Client: The target is a DUF928 domain-containing protein from the Telluria group, possibly just one domain of it.

Target sequence: MLKSMLVLSLSLSTAIAAHAATDCSVPPLGQSDKSAPVAEAAKRLRATDPCKVVPGLSGKSLGSVWAGLLSTKKTGGRRLEPAIPDGMPNGTVLAGSAGVHFDLRAVAGEGIRSFLLARGAQTLATPANGALEFDVPVSGGDAYQWTLVTRVATYHGEYTLADAAERQEVEQQLAQLDKAGLDPVARLLYQAAIYDDANLFVERDRVYAQLRAMLAL

Starting binder: MSFAEKYIIIKRMVIIALVFLQNGYDVDEVLEGFNILQNRSDVKKRKLLEYVEEFLEEVKENEDLDLNNEELQELFEEFIEALKEEIEEEEEEQ

In silico complex, binder last:
């Protein structure tokens, strides 16, 4: 029996009702419902049961994942603002122990001319050895901006760092997803939706690449 | 690509469609996106229909799939019928 790990605070006696209201498997307990009428009502459900996968995940996020998976992104050349290359930080970023990960391999064939990372007015140090993949240690601040110049285009991006609460929420949602026992493809769809909802666009796009590979796209 | 590989890809496409139906997207929305995905793949639409019908039979008999829900199966059957109609329309336009 999966129990709510949340506080049983009596000042939030409606919190149990609120959690029960978001629990799509059982109607609210306005009467004794341990009998057959609840089971009969459940057989008549027409729509999906989002509570079976990730509580709180918006169906809007799945729609965004669907559109993104089907999108034929074109990078480079003809835009005033080319799309951010795969592997470059954007949106909200989960920093690892070594910091924020940069991966320039998607544009390595364009001939990388320069890379600049800034936090406000402060230019941050980055590897000078021509590495195409590196981590930048977290040094504080709210938002970071980068500029990547190739022989083909100039790319711009910005990102913020996920805080501890944001990280914990995503980790909780992923743990719940792992308990659902889904087919691998379905799991990846929900995983991408979790990342999209959190603006974790780098992680989301990695899942898109996995899904596309599984579909031979 | 081998027949076995195409079969696996078709199964994966069907699972994606079912996830969206399970999450309350209507049949026309799912079919529209499904057609985009199918057109970008090396899978013929009529072959896809054959597989989808076979998969529905497997789902009806497999208690381990979270599709043993009468209303979800009805939505999946509606999806199959919409796909059939679309195939017939495309063949009439030729």
């Amino acid at each position: 029996m999966l129990k709510s790990m949340l506080v049983l605070s009596l000042s939030l006696s409606t919190a149990i009702a609120a959690h029960a209201a978001t629990d799509c498997s059982v109607p609210p307990l306005g009467q004794s419902d341990k009998s057959a009428p609840v089971a009969e009502a459940a057989k008549r459900l027409r729509a999906t049961d989002p509570c079976k996968v990730v509580p709180g995940l918006s169906g809007k996020s799945l729609g965004s994942v669907w559109a993104g998976l089907l999108s034929t992104k074109k990078t480079g050349g003809r835009r005033l603002e080319p799309a951010i290359p795969d592997g470059m930080p954007n949106g909200t970023v989960l920093a690892g122990s070594a910091g924020v990960h940069f991966d320039l391999r998607a544009v390595a064939g364009e001939g990388i001319r320069s890379f600049l990372l800034a936090r406000g007015a402060q230019t941050l140090a980055t590897p000078a050895n021509g590495a195409l993949e590196f981590d930048v240690p977290v040094s504080g601040g709210d938002a970071y901006q980068w500029t990547l110049v190739t022989r083909v285009a100039t790319y711009h991006g910005e990102y913020t760092l996920a805080d501890a609460a944001e990280r914990q929420e995503v980790e909780q949602q992923l743990a719940q997803l792992d308990k659902a026992g889904l087919d691998p493809v379905a799991r990846l769809l929900y995983q991408a939706a979790i990342y999209d909802d959190a603006n974790l666009f780098v992680e989301r796009d990695r899942v898109y690449a996995q899904l596309r590979a599984m579909l031979a796209l | 690509m081998s027949f076995a590989e195409k079969y696996i890809i078709i199964k994966r496409m069907v699972i994606i469609a079912l996830v969206f139906l399970q999450n309350g997207y209507d049949v026309d929305e799912v079919l529209e996106g499904f057609n985009i995905l199918q057109n970008r793949s090396d899978v013929k639409k009529r072959k896809l229909l054959e597989y989808v019908e076979e998969f529905l039979e497997e789902v009806k008999e497999n208690e381990d799939l979270d599709l043993n829900n009468e209303e979800l199966q009805e939505l999946f059957e509606e999806f199959i019928e919409a796909l059939k109609e679309e195939i017939e329309e495309e063949e009439e336009e030729q």

Consultant: All structures and binding outcomes here are computed predictions, not assay measurements.

Client: Can I order Gly33→Pro in the binder without worrying about losing binding?

Consultant: No, predicted binding drops sharply. Gly33, in the binder's second helix, just grazes the target's Trp66 and Leu70, and with proline the model cannot place the binder reliably. Proline lacks a backbone amide hydrogen, so it probably disrupts that helix. The starting design remains the incumbent.

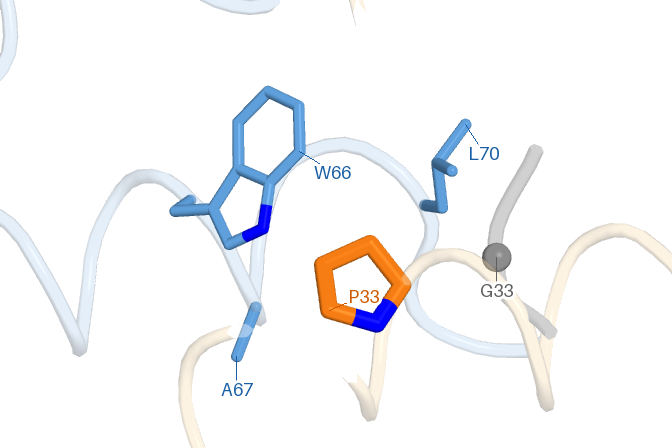
Gly33→Pro near Trp66, Ala67 and Leu70, with the old side chain gray, the new one orange and target residues blue. Only one of the repeated predictions is pictured each time, with dashes for its possible hydrogen bonds; the text follows the consensus of the predictions, so the two can differ.

Client: What's the verdict on Val30→Phe?

Consultant: Unfavourable, with weaker predicted binding. Val30, also in helix 2, only brushes the target's Trp66. Phenylalanine packs against it and adds a backbone hydrogen bond, as does the binder's Glu29, but the binder shifts. Accommodating the ring may cost more than those contacts repay, and Val30 stays.

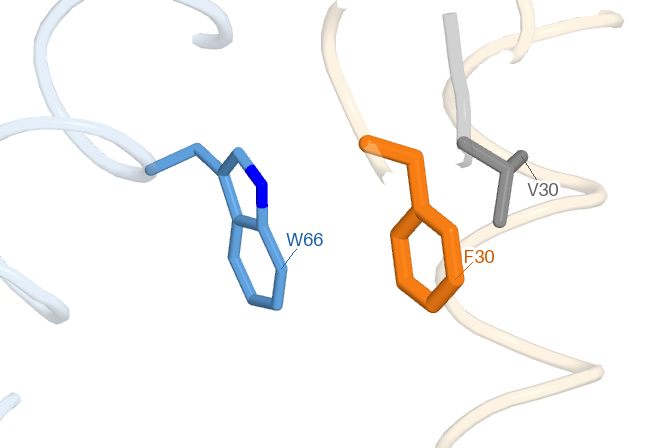
Val30→Phe beside the target's Trp66, with the old binder overlaid on the new pose.

Client: True or false: Glu71→Asp strengthens binding to the target.

Consultant: False; predicted binding is essentially unchanged. Glu71, in the binder's fourth helix, rests against the target's Arg44. The shorter aspartate keeps the charge but has no stable contact in the shifted pose, suggesting that this contact matters little. The incumbent stands.

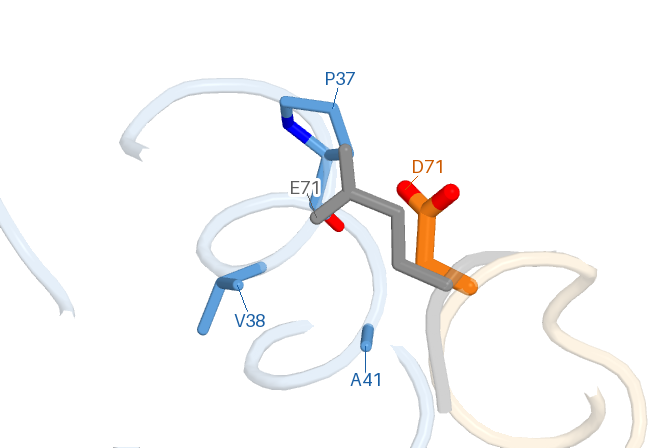
Glu71→Asp near the target's Pro37, Val38 and Ala41.

Client: If you tried Ile9→Tyr, Val19→Phe, Gly24→Asn and Val30→Met together, what would you anticipate?

Consultant: A steep predicted decline, with no dependable pose, so none is kept. In helix 1, Ile9 packs against the target's Leu215 and Ala216, and Val19 against its Ala186, Leu189 and Tyr190. Aromatic rings might overcrowd those spots, but the mutations at the loop residue Gly24 and at Val30 could also contribute.

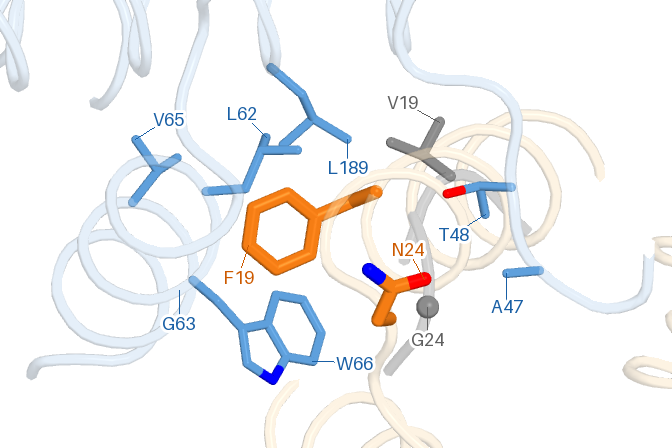
Val19→Phe and Gly24→Asn on the earlier pose, near target residues including Leu62, Trp66 and Leu189.

Client: Would Asn23→Tyr with Gly33→Tyr be safe to order?

Consultant: No, binding likely drops. Asn23, in helix 1, touches the target's Leu62 and hydrogen-bonds to its Tyr190. Tyrosine there packs against both and the target's Gly59 but loses the hydrogen bond, while Tyr33 leans on the target's Trp66. The lost bond may matter, though neither mutation is isolated. Both are dropped.

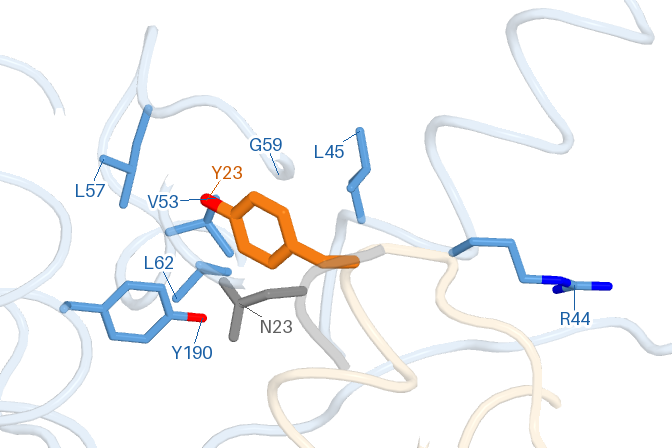
Asn23→Tyr among target residues including Gly59, Leu62 and Tyr190.

Client: What's your verdict on Ile15→Leu plus Leu37→Ala?

Consultant: Strongly unfavourable in the prediction, which finds no convincing pose. Ile15, in helix 1, lies against the target's Asp183 and Val185; Leu37, in helix 2, meets its Leu70 and Leu215. One mutation reshapes a hydrophobic contact and the other removes most of a side chain, so either could be responsible. The incumbent stays.

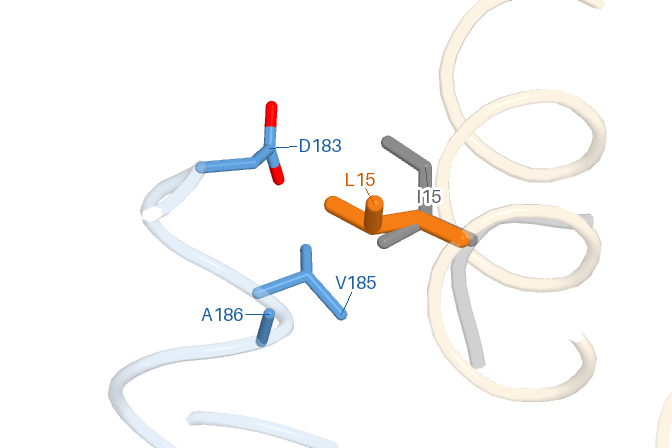
Ile15→Leu on the earlier pose, beside the target's Asp183, Val185 and Ala186.

Client: True or false: Ile8→Thr with Gly33→Lys strengthens binding.

Consultant: True, predicted binding improves, and this becomes the incumbent. Position 8, in helix 1, has no stable target contact either way. Lys33 packs against the target's Trp66, which glycine only grazed, plausibly laying its long carbon chain along the ring. As the pose shifts, the binder's Arg40 gains packing on the target's Leu70, while its Phe20, Tyr25 and Leu37 each lose some. Lysine is the likelier contributor, but this step cannot separate the two.

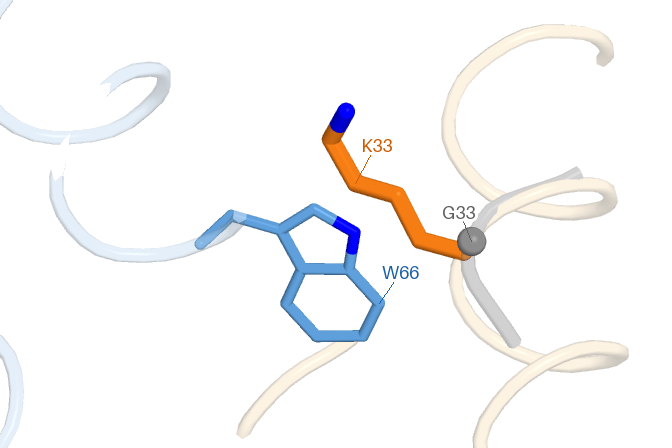
Gly33→Lys beside the target's Trp66, with the old binder overlaid on the new pose.

Client: What would you anticipate from Tyr25→Met?

Consultant: A decline in predicted binding. Tyr25, in the loop after helix 1, touches the target's Ala21 and hydrogen-bonds to the backbone of its Gly59 and Gly63. Methionine holds no lasting contact, and the binder's Val19 slips off the target's Ala186. The tyrosine hydroxyl seems to anchor this loop, and Tyr25 stays.

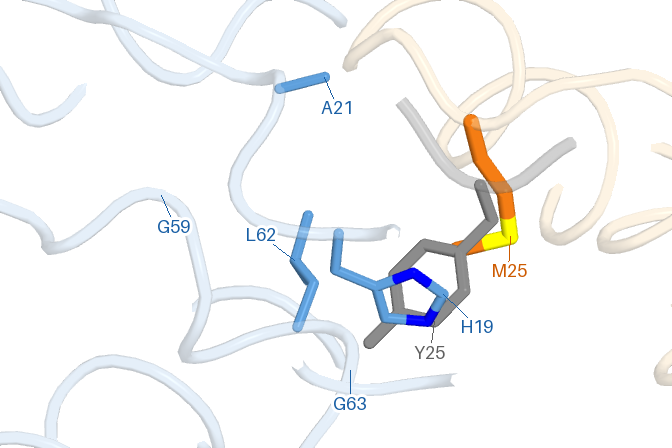
Tyr25→Met near target residues including Ala21, Gly59 and Gly63.

Client: Can I order Glu88→Ala without losing binding?

Consultant: Yes, binding should hold steady. The pose moves, but neither side chain at this helix 4 position engages the target consistently, which probably explains the tolerance. The incumbent keeps Glu88.

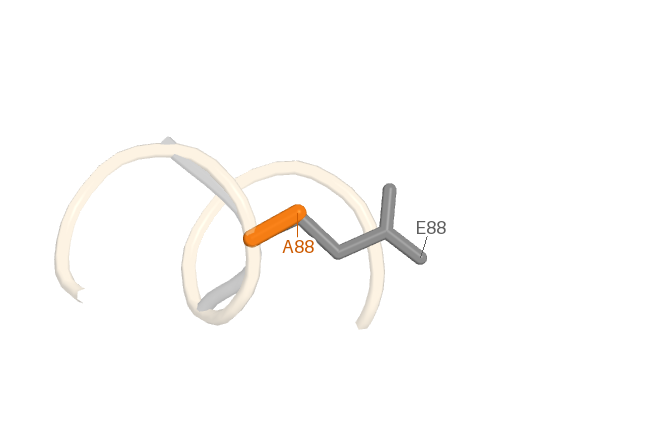
Glu88→Ala, with no target residue close enough to draw.

Client: And the verdict on Phe20→Glu with Asn23→Met?

Consultant: Very unfavourable: predicted binding falls steeply, with no reliable pose. Phe20, in helix 1, sits against the target's Leu62 and Trp66, a greasy patch where burying a charge should be costly. Methionine also cannot reproduce Asn23's hydrogen bond to the target's Tyr190. Either could hurt, and neither is kept.

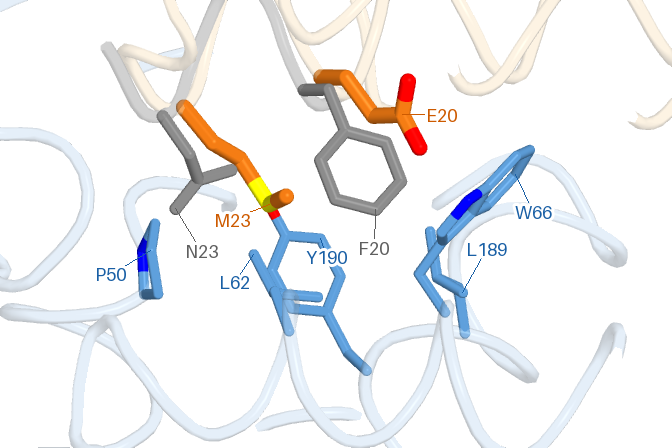
Phe20→Glu and Asn23→Met on the earlier pose, near the target's Leu62, Trp66, Leu189 and Tyr190.

Client: True or false: combining Ile15→Leu, Lys33→Tyr, Ile36→Phe and Glu70→Gly strengthens binding.

Consultant: False; predicted binding gets much weaker, and the placement becomes uncertain. Rings at 33 and 36 may crowd helix 2 where it meets the target's Trp66 and Leu70. Glycine could loosen helix 4, although Glu70 has no stable target contact. Ile15→Leu again accompanies a large loss without being isolated. The incumbent stands.

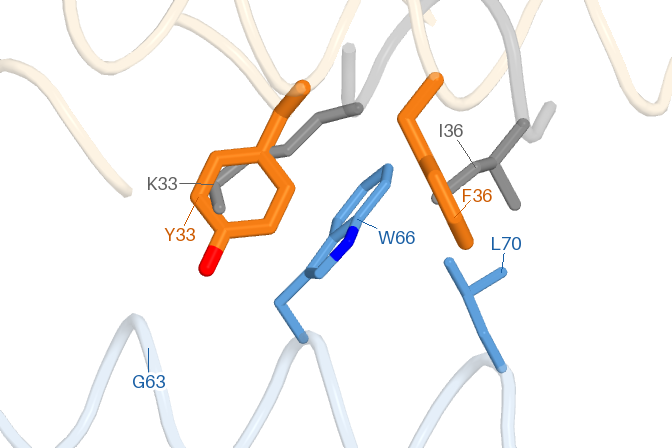
Lys33→Tyr and Ile36→Phe on the earlier pose, near the target's Gly63, Trp66 and Leu70.

Client: If you tried Glu63→Arg, what would you expect?

Consultant: A predicted improvement, making this the incumbent. The mutation reverses a charge in a binder loop, yet neither residue contacts the target consistently. In the shifted pose, the binder's Ile36 gains packing on the target's Trp66 while its Ile16 loses it. The effect may be indirect; the contacts don't establish a cause.

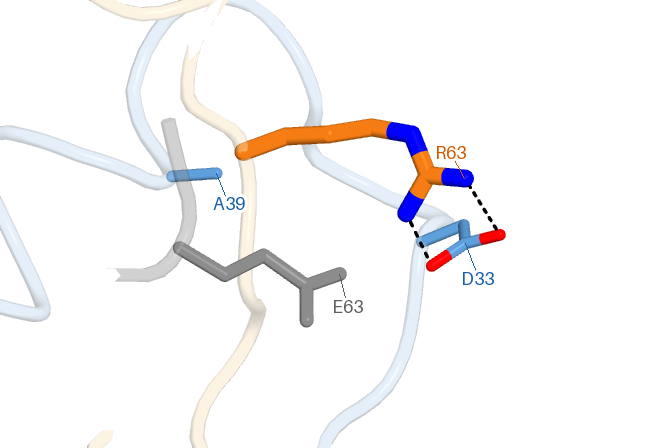
Glu63→Arg near the target's Asp33 and Ala39.

Client: Could I safely order Ile15→Thr, Lys33→Gly, Asn35→Asp and Arg63→Glu together?

Consultant: No, binding likely drops a great deal. Thr15 still meets the target's Asp183 and Val185, though it is more polar, and position 35 stays off the interface. Gly33 merely skims the target's Trp66, and the binder's Ile36 loses that ring, although some earlier contacts return. Reversing two mutations from favourable steps plausibly contributes. None is carried forward.

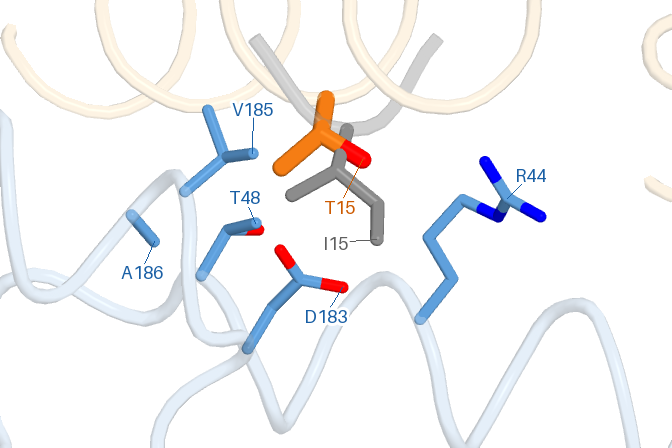
Ile15→Thr beside target residues including Asp183, Val185 and Ala186.

Client: What's the verdict on Asp42→Pro, Asn62→Leu, Asp66→Gly and Glu77→Asn?

Consultant: Favourable: predicted binding improves, and all four join the incumbent. The first three lie in binder loops and the fourth in helix 4. Only Asp66 even brushed the target, at Arg46, and no replacement makes a stable contact. Removing three negative charges or altering loop shape might help, but the contacts don't explain the gain.

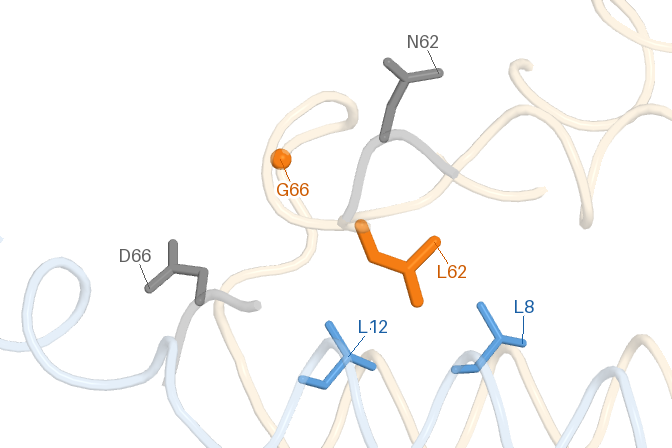
Asp66→Gly and Asn62→Leu near the target's Leu8 and Leu12.

Client: True or false: Asn23→His with Gln73→Met strengthens binding.

Consultant: False; predicted binding is much weaker. His23 keeps the contact with the target's Leu62 and the hydrogen bond to its Tyr190, and also packs on that ring, but the binder adopts a different pose. Position 73, in helix 4, stays off the interface. Keeping the hydrogen bond apparently isn't enough; histidine's bulk may matter, though methionine could too. Both are dropped.

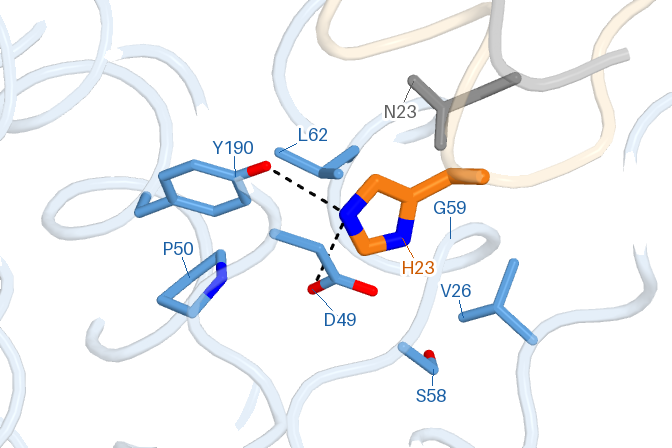
Asn23→His near target residues including Leu62 and Tyr190, with the old binder overlaid on the new pose.

Client: What would you anticipate from Ile9→Val, Phe20→Tyr, Asn69→Asp and Asn77→Ala?

Consultant: A large predicted decline, without a trustworthy pose. Valine shortens the side chain touching the target's Ala216, and tyrosine adds a hydroxyl where Phe20 nestles among the target's Leu62, Trp66 and Leu189. Asn69 and Asn77 have no stable target contacts. A buried hydroxyl is a plausible but unproven cause, and the incumbent stays.

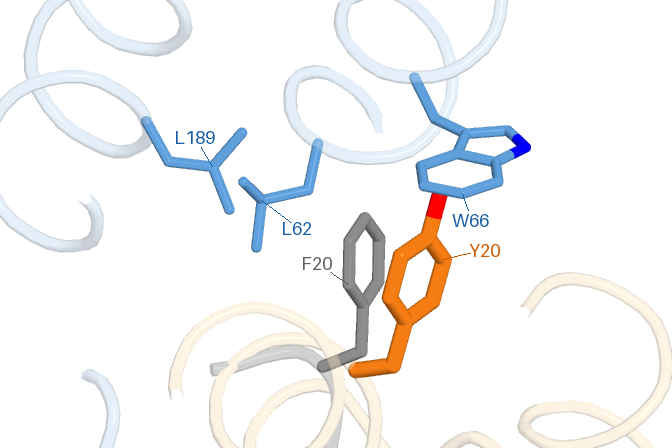
Phe20→Tyr on the earlier pose, among the target's Leu62, Trp66 and Leu189.

Client: Can I order Gln22→His, Asn23→Ile, Lys33→Arg and Leu37→Phe without worrying?

Consultant: No, predicted binding falls sharply, and no pose is convincing. Gln22 and Asn23 both hydrogen-bond to the target's Tyr190, which isoleucine's side chain cannot do. Lys33 and Leu37 both pack against the target's Trp66, where bulkier groups may not fit. With four interface positions changed, no single mutation can be blamed, and none is kept.

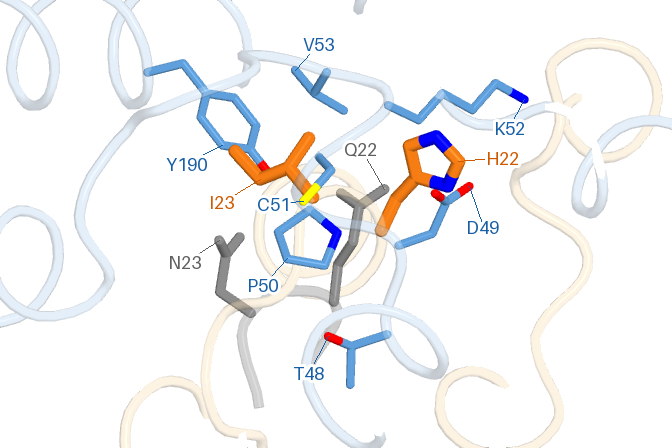
Gln22→His and Asn23→Ile on the earlier pose, near target residues including Pro50, Val53 and Tyr190.

Client: Which design comes out best?

Consultant: The incumbent carrying Ile8→Thr, Gly33→Lys, Asp42→Pro, Asn62→Leu, Glu63→Arg, Asp66→Gly and Glu77→Asn. It is predicted to bind far better than the start, with a confidently modelled interface.

Its sequence: MSFAEKYTIIKRMVIIALVFLQNGYDVDEVLEKFNILQNRSPVKKRKLLEYVEEFLEEVKELRDLGLNNEELQELFNEFIEALKEEIEEEEEEQ

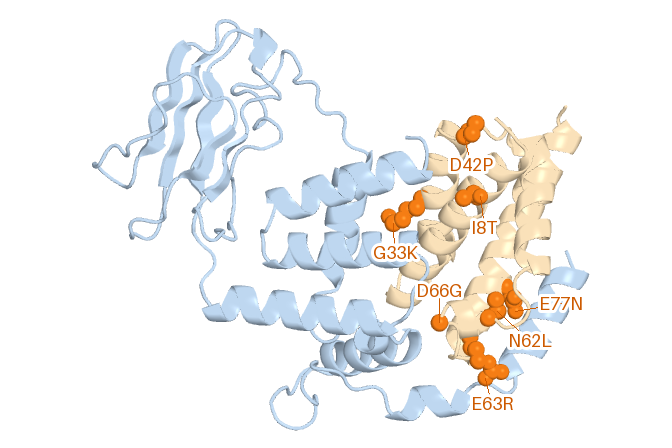
The final complex, with the target pale blue, the binder pale orange and side chains that differ from the start as orange spheres.

Client: What does this target want from a binder?

Consultant: The predictions favour two helices covering a largely hydrophobic surface. On helix 1, the aliphatic Ile9, Ile15, Ile16 and Val19 cover target residues including Val185, Ala186, Leu189, Leu215 and Ala216, while Phe20 supplies a nonpolar ring against the target's Leu62, Trp66 and Leu189. On helix 2, the long chain of Lys33 joins Ile36 and Leu37 around the target's Trp66.

Hydrogen-bonding side chains complete the fit. The binder's Gln22 and Asn23 reach the target's Tyr190, while its Arg12, Tyr25 and Arg40 reach the target backbone at Met214, Gly63 and Leu70, respectively. Away from the interface, the predictions favour Arg63 and less acidic loops, for unclear reasons.

They most clearly disfavour proline at binder position 33, phenylalanine at 30 and methionine at 25. Replacing Ile15, Phe20, Asn23 or Leu37 also looks risky, although that evidence comes only from combined mutations.